Client: My target is a 2Fe-2S iron-sulfur cluster-binding protein from Hyphomicrobiales, or possibly one domain of it: MTTITFIQPDGAAREVVAKPGESGMQAATRAGVEGIIGECGGSCMCATCHVEVAPQDIGRLPPRDDIEQEMLESILTDVPEGSRLCCQIKLVPELDGLVLHVVEIAG

My starting nanobody is: EVQLVESGGGVVQPGGSLRLSCVASRIDLHKHATAWYRQTPGNQRDWLATIGKKGHTGYADSVKGRFTVSRDNAKNTVYLQMNSLRPEDTALYYCRDALYGYWGQGTLVTVSS

The predicted pose of the binder on its target:
Amino acid sequence: MTTITFIQPDGAAREVVAKPGESGMQAATRAGVEGIIGECGGSCMCATCHVEVAPQDIGRLPPRDDIEQEMLESILTDVPEGSRLCCQIKLVPELDGLVLHVVEIAG
Amino acid sequence: EVQLVESGGGVVQPGGSLRLSCVASRIDLHKHATAWYRQTPGNQRDWLATIGKKGHTGYADSVKGRFTVSRDNAKNTVYLQMNSLRPEDTALYYCRDALYGYWGQGTLVTVSS
Repeated sequence: MTTITFIQPDGAAREVVAKPGESGMQAATRAGVEGIIGECGGSCMCATCHVEVAPQDIGRLPPRDDIEQEMLESILTDVPEGSRLCCQIKLVPELDGLVLHVVEIAG
Repeated sequence: EVQLVESGGGVVQPGGSLRLSCVASRIDLHKHATAWYRQTPGNQRDWLATIGKKGHTGYADSVKGRFTVSRDNAKNTVYLQMNSLRPEDTALYYCRDALYGYWGQGTLVTVSS
């Protein structure tokens, strides 16, 4: 069982139990997490699933691939180490307790 | 201020082609991701395609293989080439800047006999 905590932009925490094979975006949208829209359905090209990973959890994730890095660089002037598109985070049991801070979308 | 202006819409028969343009002022599109959306009356905007600052592109399944997004940095313009158009592609088409969230006013595409 993998439980993820989304910290919404107002600071409110939302705990979501992941279904097998879900991405962070899929779990957030299924649970109604505020601020995660997922307009592109997880293709990494709309950036509506932008999160900052809690500092203690950054090392638990695989590195960004080139497409994710390009999108983050296309939507941020600086890209913090913890910035991720949560559609690119596969929720496996090893990630139980992961904390993701939802970033409000510009505009 | 910042403006995105779409153009190139019109009436076309099924199977036809159109090329839409999104011209930006006061921002450089080559430094941002630019996306195309469309909207039919009574529905939310649907994402269609994005081009990132380094030129990587992605497409919604509904348009993959028929639509191509591209950018001309010298003209500060992003294009949407639309081929094999269908009546269900009839919509108001918007471009959007992903860094700051600006929208254009839209250009109408009607696919009808």

How does it sit?

Consultant: Numbering sequentially along each chain, the nanobody's framework Y37 hydrogen-bonds to target E39, while W47 rests on the target loop spanning E39 to C46. In CDR2, T50 bonds to the backbone of target M45, and K53 through H56 meet the helical stretch from I67 to S74. CDR1's A33 contacts target M71; in CDR3, L99 contacts I75 and L76, and R96 bonds to A106's backbone. All structures here, and all verdicts on binding, are computed rather than measured.

Client: The first round mutates the nanobody with T57S and G58S. Both original CDR2 residues only graze target M45.

Consultant: The pair ranks lower, with no reliable pose. Such faint contacts don't explain why.

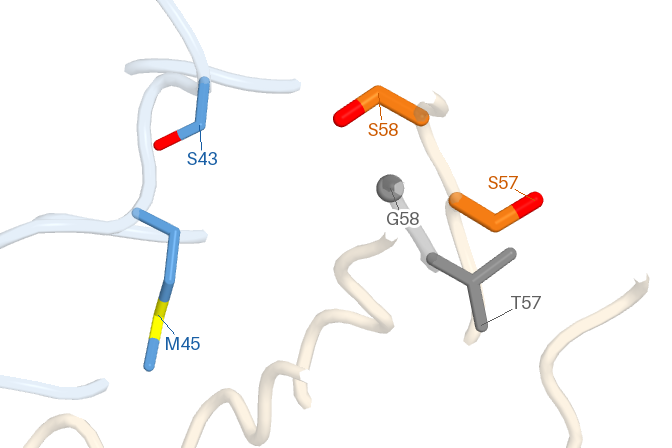
T57S and G58S near target S43 and M45, with old side chains gray, new ones orange and target residues blue. Dashes in these pictures mark polar contacts in a single prediction; the text goes by what most predictions agree on, which may be fewer bonds.

Client: What about G52H with A98L? G52 brushes target M45, E70 and S74; A98 brushes I75.

Consultant: They are predicted to strengthen binding greatly and enter the working design. H52 bonds to target C44's backbone and packs against M45, I67, E70 and M71, although binder K54 and H56 lose backbone bonds to E70. L98 makes only light contacts. Histidine plausibly fills space that glycine left empty, but neither mutation is tested alone.

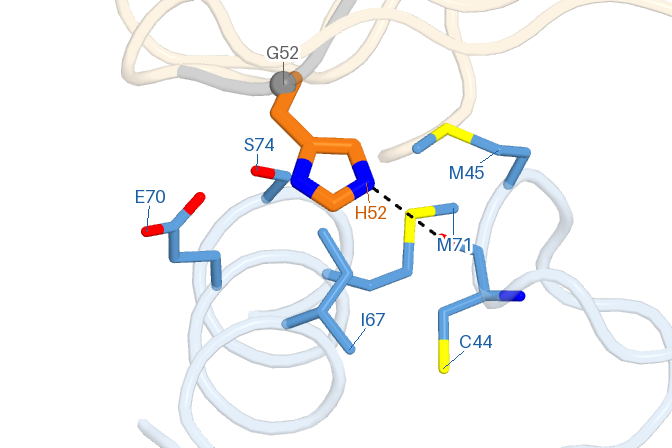
G52H among target C44, M45, I67, E70 and M71.

Client: Next come L98V and L99H. L98 skims target M45, M71, I75 and I105; L99 lies against I75, L76 and T77.

Consultant: That ranks lower than the working design. V98 packs against I75, and H99 keeps leucine's partners while bonding to I75's backbone. The extra bond may not repay putting a polar ring on a greasy surface.

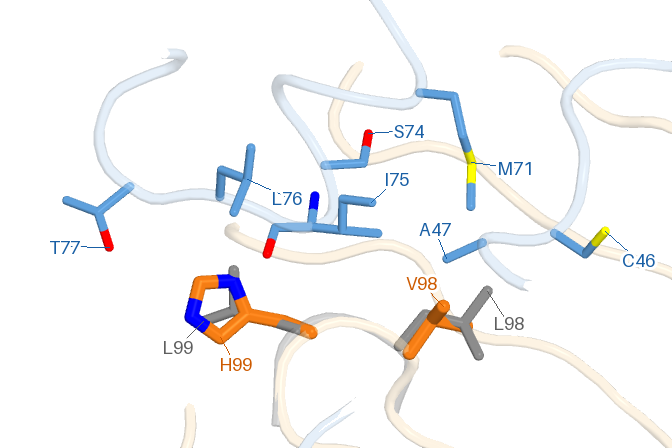
L98V and L99H beside target M71, I75, L76 and T77.

Client: And A33K with H52S? A33 contacts target M71 and S74, bonding backbone to backbone with the latter; H52 holds C44 and its surroundings.

Consultant: Predicted binding weakens sharply, and no dependable pose emerges. Lysine may be too long for alanine's niche, and serine too short to replace the ring.

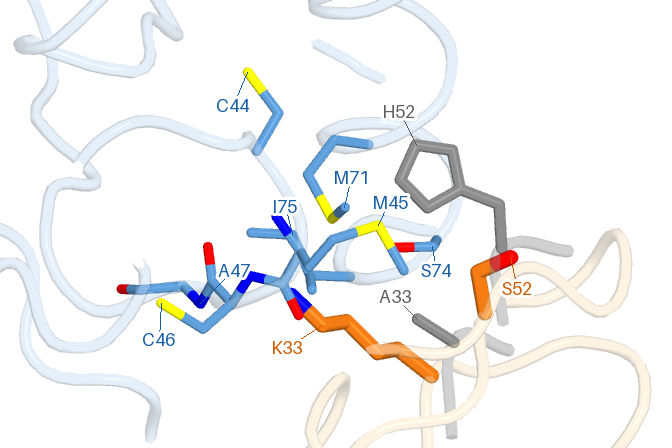
A33K and H52S near target C44, M45, M71 and S74.

Client: What of T50S and L98P? T50 lies against target M45 and bonds to its backbone; L98 lightly touches the hydrophobic patch around M71.

Consultant: This ranks far lower, with the pose uncertain. Serine lacks threonine's methyl group and proline could distort CDR3; either might be responsible.

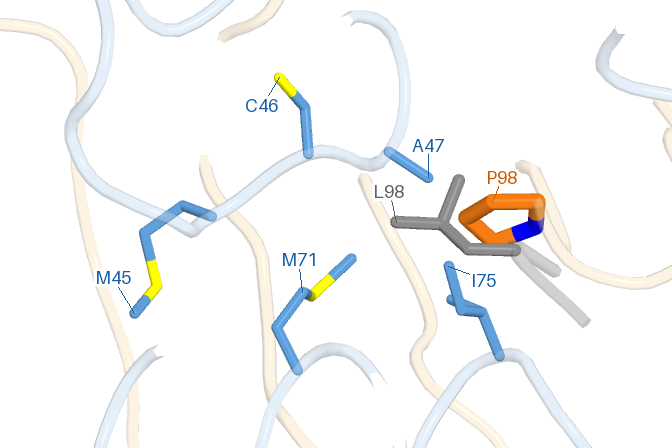
L98P facing target M45, M71 and I75.

Client: Then R96G and Y100W? R96 now leans on target I105, and Y100 grazes T77 and I105 through G107.

Consultant: The ranking is essentially unchanged, so the working design stays. G96 has no lasting contact, while W100 settles against T77. A loss and a gain may cancel, or both may matter little.

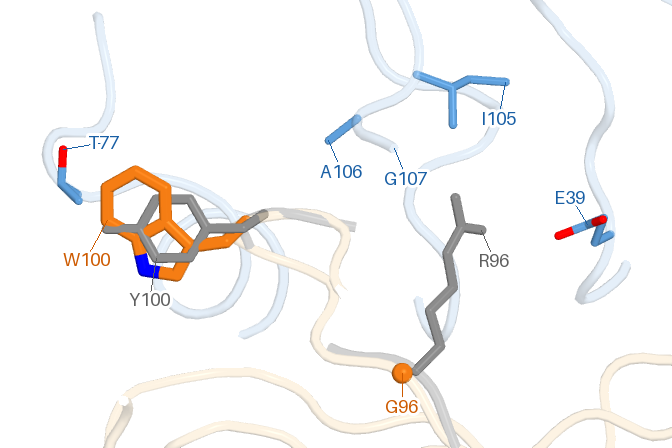
R96G and Y100W near target T77, I105, A106 and G107.

Client: How about H32Y and L99A? H32, in CDR1, just reaches target S74; L99 covers I75 through T77.

Consultant: Together they rank higher and are carried forward. Y32 packs against S74, and A99 retains only I75. The larger ring may sit more snugly, or the smaller residue may let CDR3 settle.

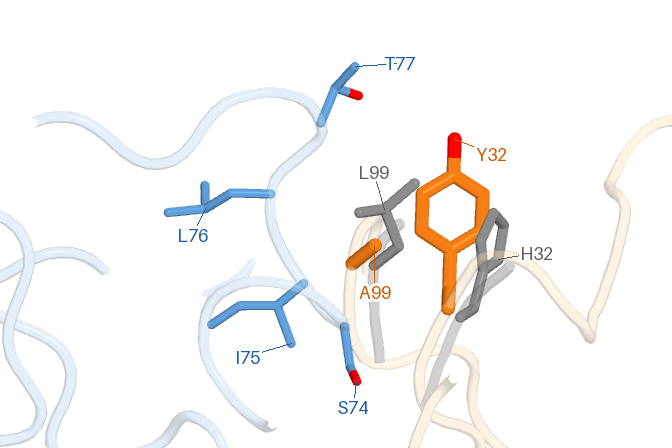
H32Y and L99A along target S74 through T77.

Client: Now K31T and R96M. K31 skims target E73 and S74, and R96 rests against I105.

Consultant: They are predicted to weaken binding substantially. T31 still skims E73, M96 still meets I105, and binder Y32 gains a hydrogen bond to T77. Those contacts don't explain the drop, though removing two positive charges near an acidic target might.

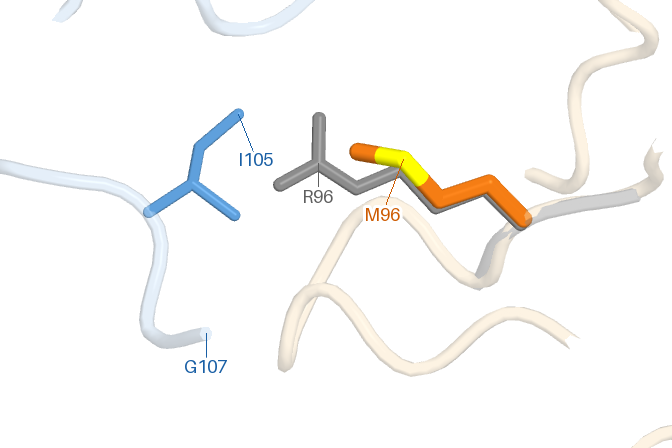
R96M beside target I105 and G107.

Client: What happens with H56R and Y100H? H56 contacts target I67; Y100 brushes T77 and I105 through G107.

Consultant: Predicted binding strengthens, and both join the working design. R56 lies along M45 and I67 and forms a salt bridge with E70, while binder H52 lets go of I67 and K54 of E70. H100 remains peripheral. Arginine's greasy stem and charged tip seem suited to this spot, though the credit is shared.

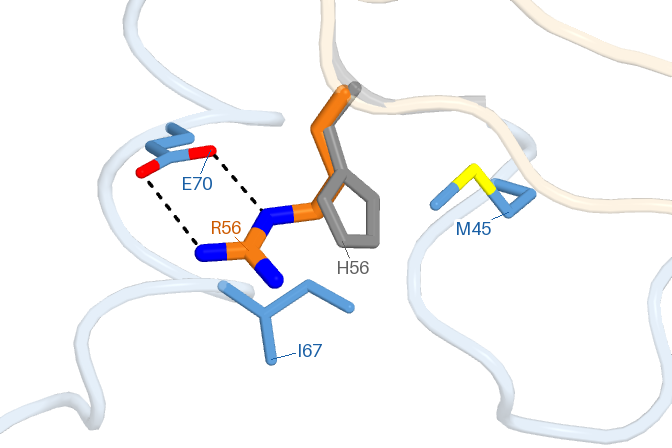
H56R with target M45, I67 and E70.

Client: Suppose T50S is paired with G58F. T50 grips target M45, which G58 only grazes.

Consultant: The design ranks much lower. S50 keeps the backbone bond but loses its packing. F58 reaches M45, yet binder H52 and R56 both lose that residue, and H52's bond to C44 disappears. The phenyl ring may displace more useful contacts.

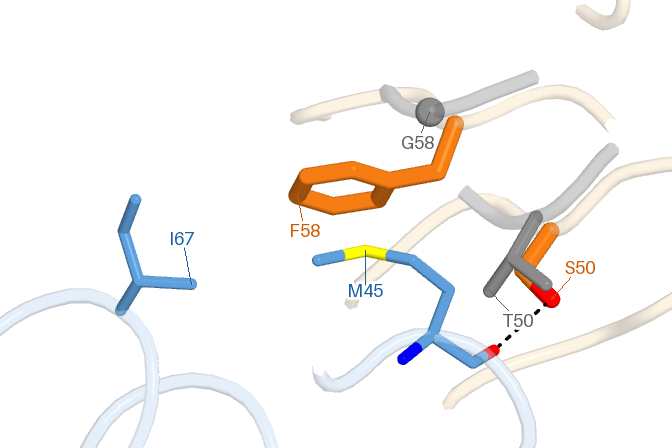
T50S and G58F near target M45 and I67.

Client: And R96D with H100G? Both current residues lightly touch target I105, H100 also A106 and G107.

Consultant: This ranks lower, despite new contacts from framework R45 and W47 to target E39, including a salt bridge. D96 finds no stable partner, and G100 loses I105. Aspartate may be unwelcome near an acidic surface.

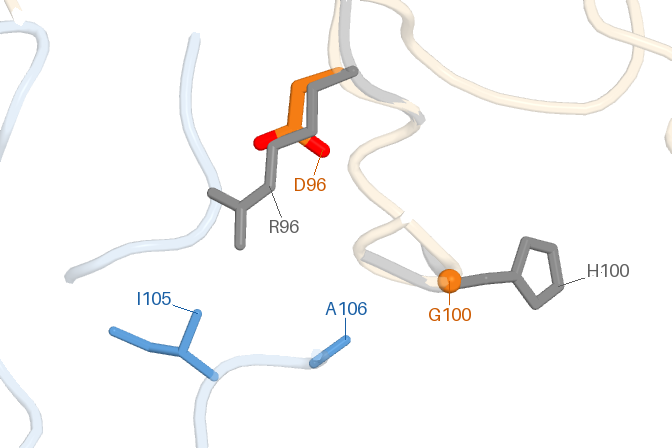
R96D and H100G beside target I105 and A106.

Client: What about L98I and A99T? L98 now packs against target M71, and A99 against I75.

Consultant: They are predicted to weaken binding. Both contacts survive, T99 bonds to S74's backbone, and binder R96 bonds to A106's. The contacts offer no explanation; branching close to the backbone might strain the loop.

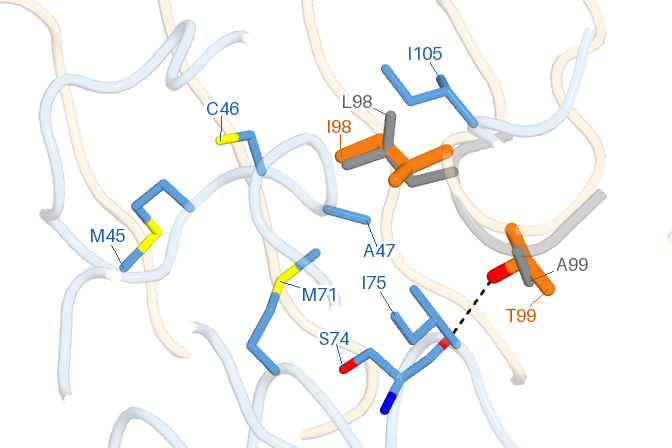
L98I and A99T facing target M71, S74 and I75.

Client: Next, G58Q and R96K. G58 brushes target M45, and R96 brushes I105.

Consultant: The ranking falls far lower. Q58 meets M45, K96 forms a salt bridge with E39, and binder L98 reaches C46. However, H52 again loses C44 and M45, and A33 loses M71. The resemblance to the G58F round suggests crowding at 58.

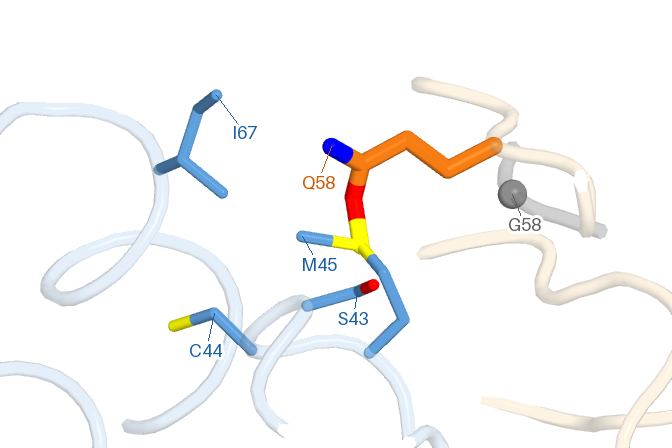
G58Q near target S43, C44, M45 and I67.

Client: How do L98F and A99N fare, replacing the residues on target M71 and I75?

Consultant: They rank lower. F98 spreads across C46, A47, M71, I75 and I105, and N99 keeps I75 while bonding to its backbone. Richer contacts don't account for this result; the larger side chains may fit awkwardly.

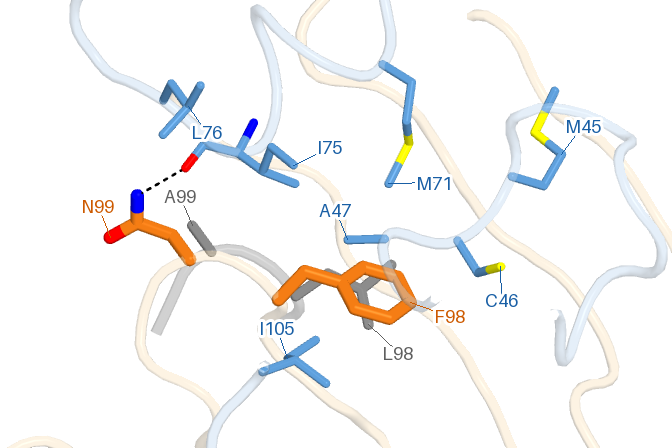
L98F and A99N among target C46, A47, M71, I75 and I105.

Client: And T50M with T57M? T50 bonds to and packs against target M45; T57 scarcely meets it.

Consultant: Predicted binding weakens markedly. M50 still contacts M45 but has no hydroxyl for the bond, and M57 stays marginal. Binder H52 loses C44 and M45, and A33 loses M71, suggesting that the longer side chain at 50 disturbs its neighbors.

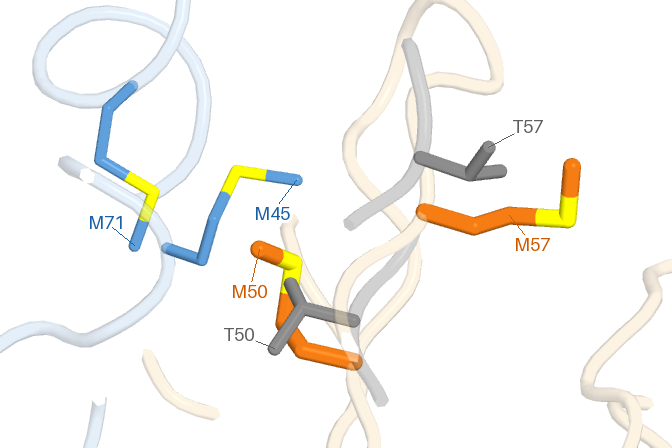
T50M and T57M near target M45 and M71.

Client: What about L98Y and A99L, where L98 meets target M71 and A99 meets I75?

Consultant: That ranks far lower. Y98 covers the same residues as F98, L99 contacts L76 instead of I75, and binder A33 gains packing with S74. Two bulkier neighbors may push CDR3 out of position.

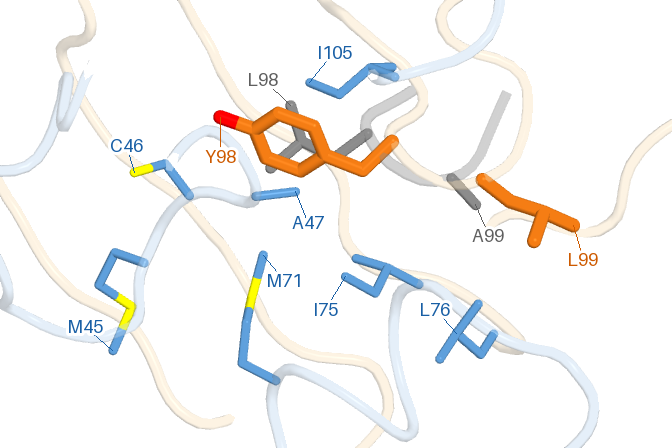
L98Y and A99L among target C46, M71, I75, L76 and I105.

Client: Which design is best overall, and what does this target want?

Consultant: The one carrying H32Y, G52H, H56R, A98L, L99A and Y100H ranks far higher than the start, with a confidently predicted interface: EVQLVESGGGVVQPGGSLRLSCVASRIDLHKYATAWYRQTPGNQRDWLATIHKKGRTGYADSVKGRFTVSRDNAKNTVYLQMNSLRPEDTALYYCRDLAHGYWGQGTLVTVSS

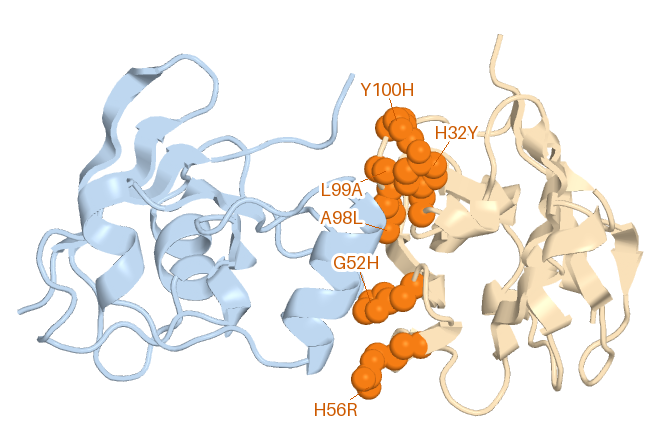
The whole final complex, with the target pale blue, the binder pale orange and side chains that differ from the start as orange spheres.

Consultant: The predictions favor a close fit around target M45 and the neighboring helical face. On the binder, that means threonine at 50 and histidine at 52, packing against M45 while bonding to the target loop's backbone. Arginine at 56 and lysine at 54 complement target E70 and E73, K53 holds S74, and framework Y37 and W47 cover E39, C40 and M45. The hydrophobic M71 and I75 appear to suit alanine at 33 and 99 and leucine at 98, with tyrosine at 32 beside S74.

Since mutations come in pairs, these preferences are inferences. The predictions argue against side chains at 58, other residues at 50, and aromatic, beta-branched or proline replacements at 98. Above all, they disfavor adding contacts at the expense of H52's hold on target C44 and M45.